# Mutating a nanobody against ClpS

The target is the ATP-dependent Clp protease adapter protein ClpS, from Pseudomonadota.

Target sequence: MTKQNIISIDGEKQIDTVKKKVEPPPMYKVMLNNDDYTPMEFVIEVLVTYFNINPEKANQLMLTVHTQGRAVCGIFTAEIAETKVMQVNQHSRKYQHPLMCTMEPAQ

Starting nanobody, numbered sequentially rather than by an antibody scheme: QLQLVESGGGLVQAGGSMRLSCAASGSISYYNVGWHRQAPGKQRELVAAILFRRIKYDDSVKGRFTISRDNTKNTVYLQMNSLKVEDTAVYYCARSQGNLDSPPDYWGQGTQVTVSS

Every structure here is computed, and every statement about binding is a prediction drawn from a modelled interface, not a measurement.

## 1. What does G98Y do in CDR3?

Result: The G98Y variant is expected to be a weaker binder than the starting design, which remains the current lead.

The binder's G98 only grazes target N52, and with tyrosine there the nanobody has no reliable modelled placement. The loop may need glycine's small size or backbone freedom.

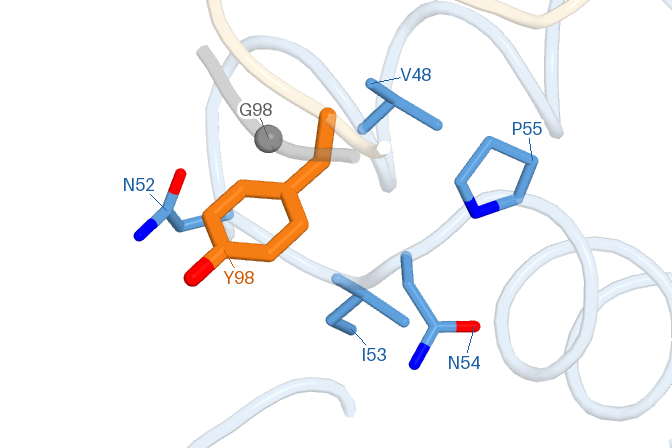
G98Y, with the old residue in gray, the new one in orange and target V48, N52, I53, N54 and P55 in blue. Dashes in these pictures mark polar contacts in a single prediction; the discussion ignores those that don't recur across predictions.

## 2. What happens when Q97N shortens an amide side chain?

Result: With Q97N, the nanobody is expected to be a stronger binder, and it becomes the current lead.

In CDR3, Q97 only brushes target N54, P55 and E56. Asparagine, one carbon shorter, settles against target N54. Nearby, binder N99 gains hydrogen bonds to target N52 and the backbone of target V48, suggesting that the shorter amide helps the loop seat itself.

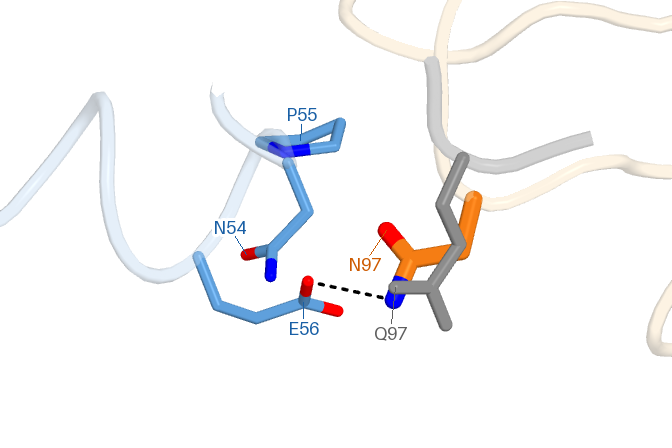
Q97N beside target N54, P55 and E56.

## 3. How does R54Y fare in CDR2?

Result: R54Y is expected to make a much weaker binder and is not kept.

The binder's R54 rests against T49 in a target helix. The tyrosine variant cannot be placed with confidence, so its contacts are unknown. A broad, rigid ring may be harder to accommodate here than a flexible chain.

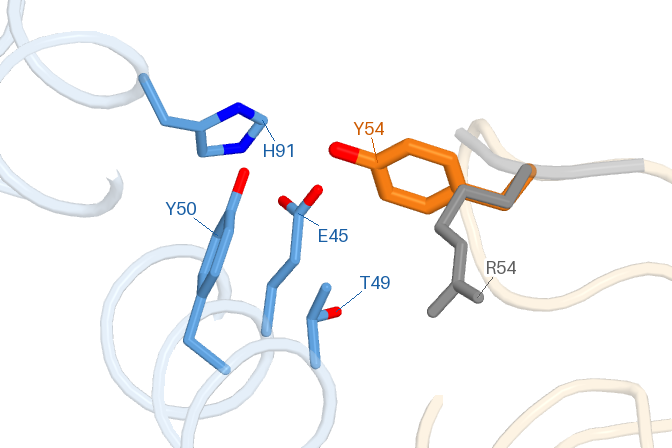
R54Y laid onto the earlier design's pose, near target E45, T49, Y50 and H91.

## 4. What comes of pairing R53K+N97G?

Result: The R53K+N97G variant is expected to be a much weaker binder, so the current lead stands.

In CDR2, R53 forms a salt bridge with target E45 and lies against both it and target Y95, while binder N97 meets target N54. The variant has no dependable pose. Lysine keeps the charge but lacks arginine's flat tip, and glycine removes a side chain altogether. Either mutation, or both, could be responsible.

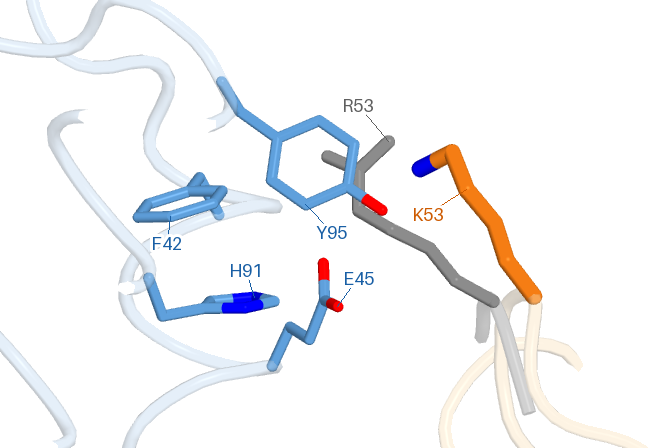
R53K with target F42, E45, H91 and Y95.

## 5. What does R54L+K56R change?

Result: Together, R54L+K56R are expected to give a stronger binder, and both join Q97N in the current lead.

Binder L54 makes lighter contact with target T49 than arginine does, and CDR2 position 56 has no lasting target contact with either side chain. Over in CDR3, N99 gives up the hydrogen bonds it gained with Q97N. It now nestles against target T49 and N52 and bonds to N52 through its own backbone. The benefit may therefore be indirect, and neither mutation can be credited alone.

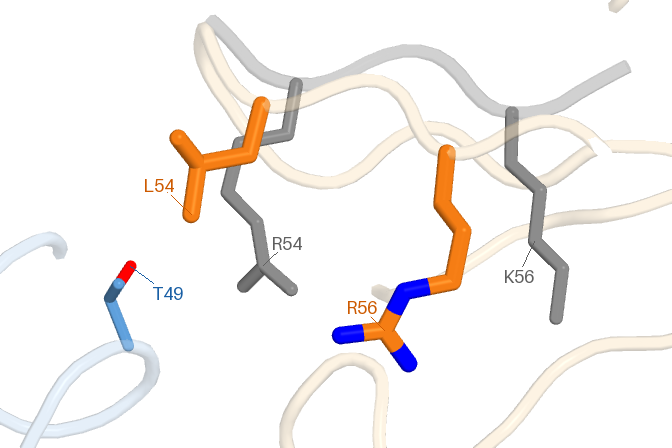
R54L+K56R with target T49.

## 6. Does L100F make a difference?

Result: The L100F variant is expected to be a stronger binder and takes over as the current lead.

Neither leucine nor phenylalanine at this CDR3 position touches the target consistently. Elsewhere, binder R53 loses its packing against target E45 but keeps the salt bridge. These contacts do not explain the gain.

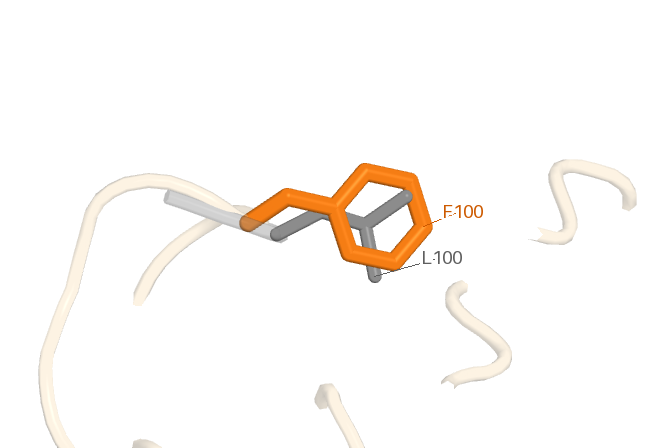
L100F, with no target residue close enough to draw.

## 7. What happens with Y30I in CDR1?

Result: A much weaker binder is expected from Y30I, and the mutation is dropped.

In the current lead, Y30 donates a hydrogen bond to target E41 and lies against E41, I44 and P55. Isoleucine keeps the nonpolar contacts with I44 and P55 but loses E41 entirely. Hydrophobic packing alone seems insufficient beside this acidic residue.

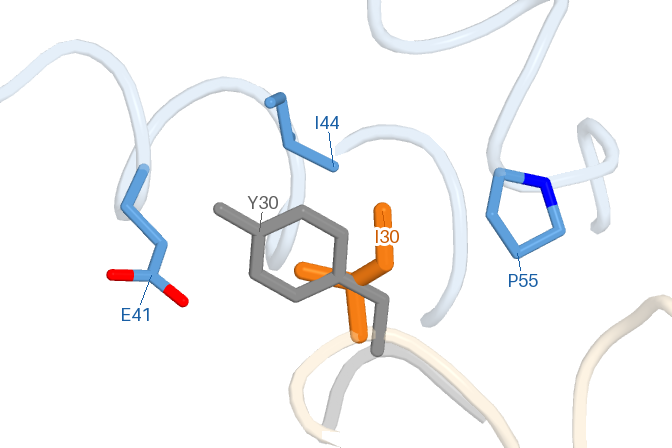
Y30I among target E41, I44 and P55.

## 8. What does removing a hydroxyl with S96A do?

Result: S96A is expected to leave binding about the same, and the current lead keeps serine.

Neither side chain at this CDR3 position holds a steady contact with the target, which fits a hydroxyl that contributes little to the interface.

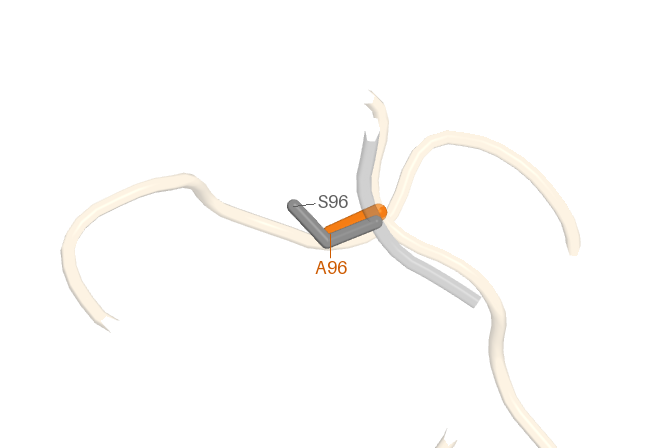
S96A, with no target residue within drawing range.

## 9. How does F52Y+N97T compare?

Result: With F52Y+N97T, the nanobody is expected to be a much weaker binder. Neither mutation is kept.

F52 in CDR2 sits on target helix residues I44, E45 and V48, and binder N97 leans on target N54. The variant adds a hydroxyl to the ring and replaces the amide with threonine, which branches next to the backbone. No trustworthy pose emerges, and this pair alone cannot separate the two effects.

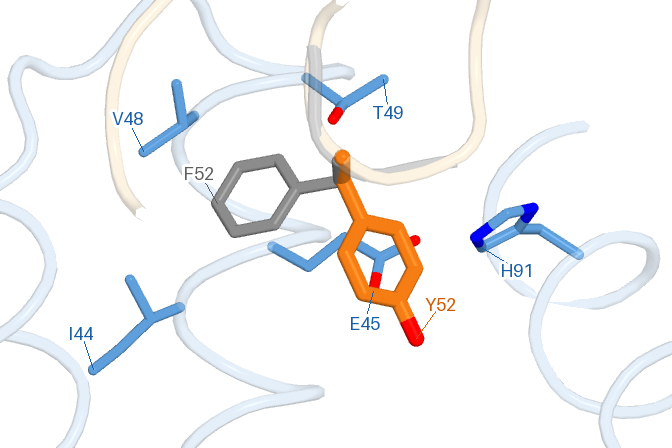
F52Y laid onto the earlier design's pose, with target I44, E45, V48, T49 and H91.

## 10. What does N97H+N99T do to CDR3?

Result: N97H+N99T is expected to produce a much weaker binder, leaving the current lead in place.

Binder H97 still meets target N54. Binder N99 spans target T49 and N52, but threonine retains only the N52 contacts, losing the packing on T49 and the hydrogen bond to its backbone. Binder S102 also loses a hydrogen bond to target N52. The contacts cast suspicion on N99T, though the pair does not isolate it.

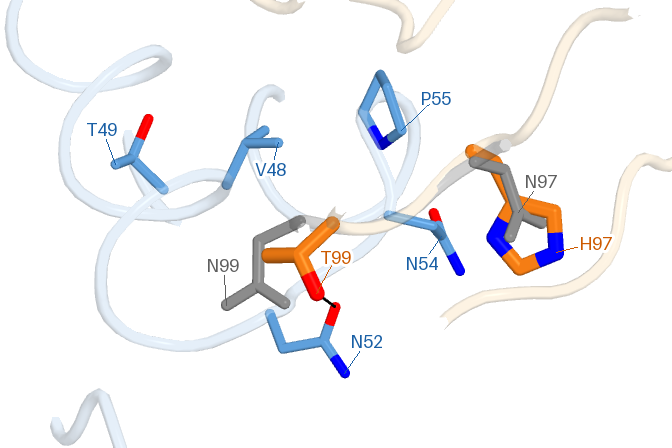
N97H+N99T near target V48, T49, N52, N54 and P55.

## 11. What if N99H puts a ring in the loop?

Result: The N99H variant is expected to be a much weaker binder and is set aside.

Histidine keeps the packing and hydrogen bond at target T49 but lets go of target N52. Binder L51 and F52 pick up contact with T49, and binder R53 regains packing against target E45. These additions apparently cannot make up for losing N52.

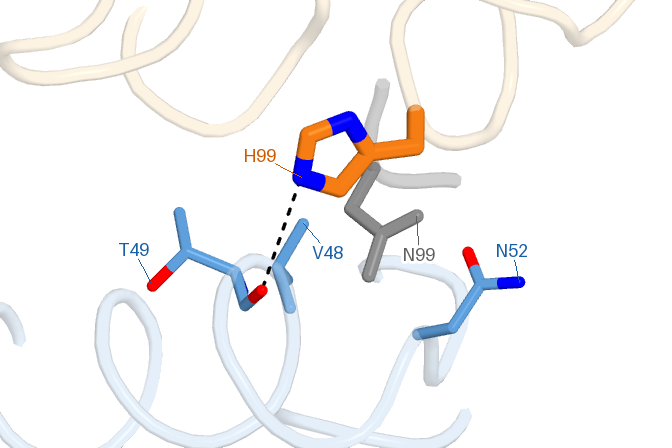
N99H alongside target V48, T49 and N52.

## 12. How does a negative charge from N99D play out?

Result: N99D is also expected to yield a much weaker binder, so asparagine stays.

Aspartate holds on to target N52 but loses target T49, although binder L54 now packs there. It has nearly the shape of asparagine, yet lacks the amide NH₂ that can donate a hydrogen bond to a backbone carbonyl. That missing donor, perhaps along with the new charge, is a likely cause.

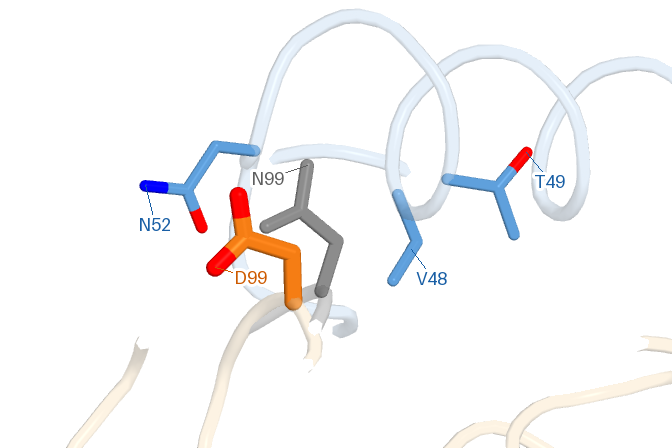
N99D with target V48, T49 and N52.

## 13. What happens when N99G removes the side chain?

Result: Carrying N99G, the nanobody is expected to be a much weaker binder, and the current lead is unchanged.

Glycine retains only the hydrogen bond from its backbone to target N52. Taken together, the variants at binder position 99 suggest that it must engage target T49 and N52 at once. Of the residues tried, only asparagine does so.

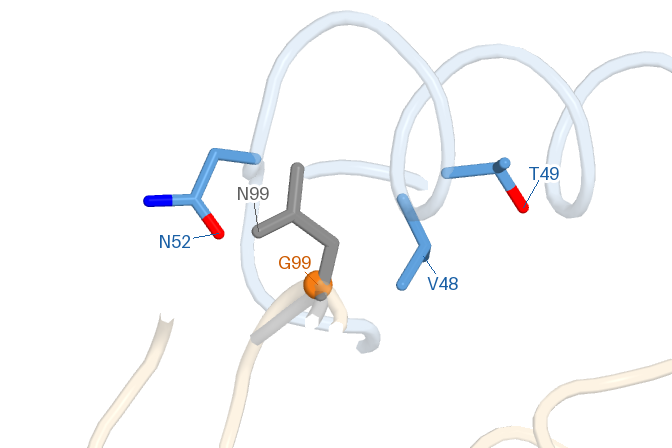
N99G beside target V48, T49 and N52.

## 14. What does F52Y do by itself?

Result: Alone, F52Y is expected to make a weaker binder and is not adopted.

Tyrosine stays against target E45 and V48 but loses target I44. Binder Y30 also slips off I44, while binder R53 regains packing on E45. The polar hydroxyl may disturb the fit over this hydrophobic patch. The predicted loss is smaller than with F52Y+N97T, implying that N97T adds to the damage in that pair.

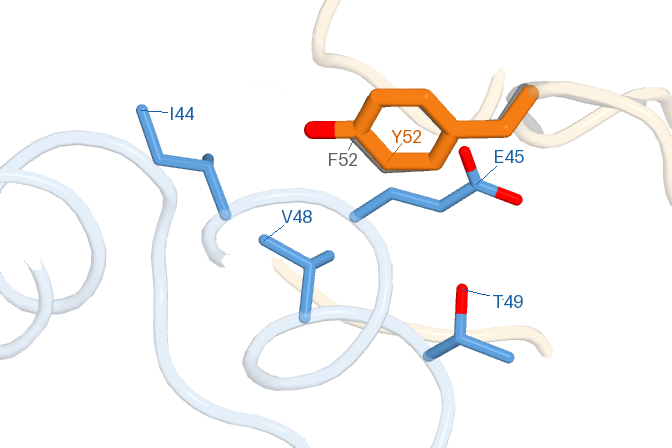
F52Y with target I44, E45, V48 and T49.

## 15. What does the larger ring of Y31W bring?

Result: The Y31W variant is expected to be a comparable binder, and the current lead retains tyrosine.

Both rings at this CDR1 position rest on target P55, a common pairing of aromatic and proline rings. Tryptophan finds no additional partner. Binder R53 again recovers its packing against target E45, without evident benefit.

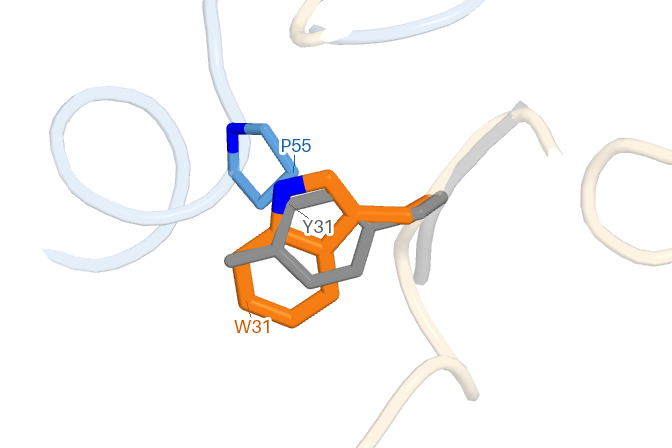
Y31W next to target P55.

## 16. How does CDR1 respond to Y30V+Y31R?

Result: A much weaker binder is expected from Y30V+Y31R, and neither mutation carries forward.

Binder V30 reaches only target P55, giving up I44 and all contact with E41, including the hydrogen bond. Binder R31 keeps P55 and adds a salt bridge to target E56, while binder N97 comes away from target N54. The Y30I outcome makes valine a plausible cause, but the effect of Y31R alone is unknown.

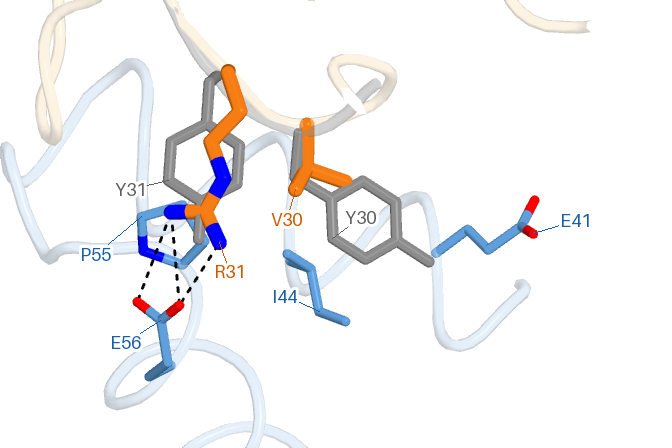
Y30V+Y31R with target E41, I44, P55 and E56.

## 17. What happens when R53Q removes a positive charge?

Result: With R53Q, binding is expected to be about as strong as before, and arginine remains in the current lead.

Binder R53 makes a salt bridge to target E45 and lies against target H91 and Y95. Glutamine offers E45 a neutral hydrogen bond and keeps Y95, though not H91. A long polar side chain appears sufficient here, even without a charge.

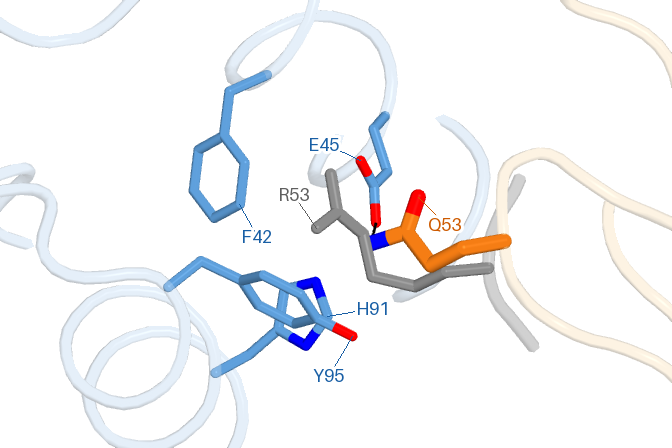
R53Q among target F42, E45, H91 and Y95.

## 18. How does Y30H compare with the current lead?

Result: Y30H is expected to give a binder of similar strength, so tyrosine stays.

Histidine no longer packs against target E41, but it preserves the hydrogen bond to it and still covers target I44 and P55. Isoleucine and valine cannot make that bond with their side chains, which points to it as the feature that matters at binder position 30.

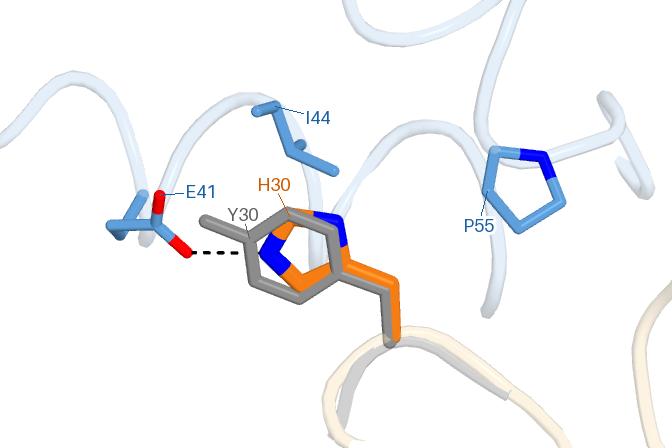
Y30H beside target E41, I44 and P55.

## 19. What does F52M do in place of the ring?

Result: The F52M variant is expected to be a much weaker binder and is not kept.

Methionine lies against target E41 and E45, leaving the hydrophobic I44 and V48 that phenylalanine covers. Binder L54 gains packing on target T49. A flexible chain, though nonpolar, seems a poor substitute for a flat ring on this helix.

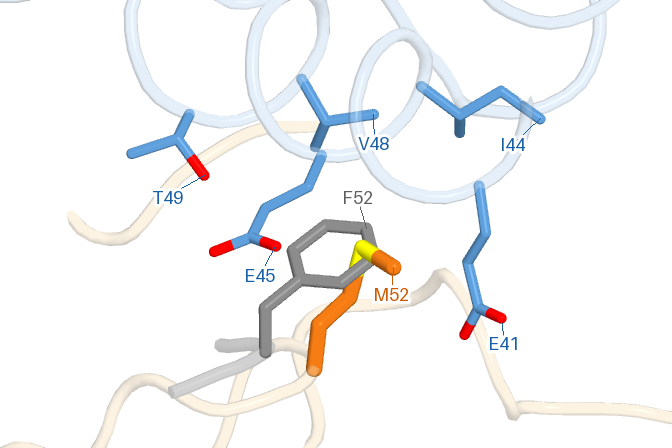
F52M with target E41, I44, E45, V48 and T49.

## What does ClpS want from a binder?

The best design overall carries R54L+K56R+Q97N+L100F. It is expected to be a much stronger binder than the starting nanobody, and its interface is modelled with confidence.

Final sequence: QLQLVESGGGLVQAGGSMRLSCAASGSISYYNVGWHRQAPGKQRELVAAILFRLIRYDDSVKGRFTISRDNTKNTVYLQMNSLKVEDTAVYYCARSNGNFDSPPDYWGQGTQVTVSS

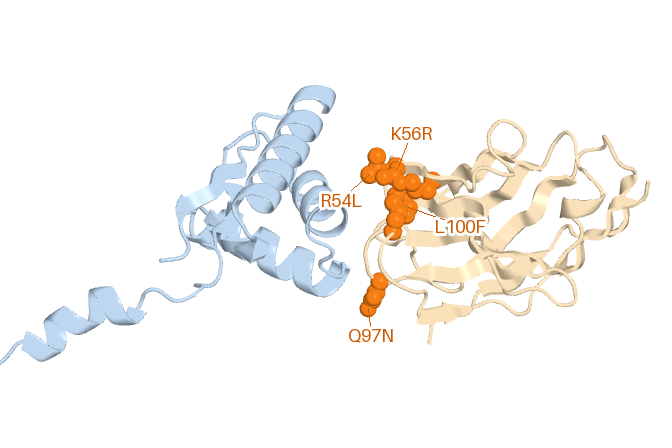
The final complex, with the target in pale blue, the binder in pale orange and side chains that differ from the start as orange spheres.

The predictions favor nonpolar cover for target I44 and V48, with hydrogen bond donors facing the neighboring E41 and E45. On the binder, that means phenylalanine at 52, beside L51 on target V48, and a ring that can bond to E41 at 30, either tyrosine or histidine. Binder position 53 accepts arginine or glutamine, each reaching target E45 and Y95. Binder position 31 accepts tyrosine or tryptophan against target P55.

Along the adjoining target loop, the predictions favor short amides in CDR3. Binder N97 rests on target N54, and binder N99 links the backbone of target T49 with target N52, to which binder S102 also bonds. The binder's L54, R56 and F100 belong to the favored design despite little or no direct contact, although L54 and R56 are only tested together.

The predictions argue against aliphatic side chains at binder position 30, tyrosine or methionine at 52, tyrosine at 54 or 98, and every replacement tried for N99. Above all, they favor keeping target E41, I44, V48, T49 and N52 engaged together, since new contacts elsewhere do not rescue the variants that lose their hold on these residues.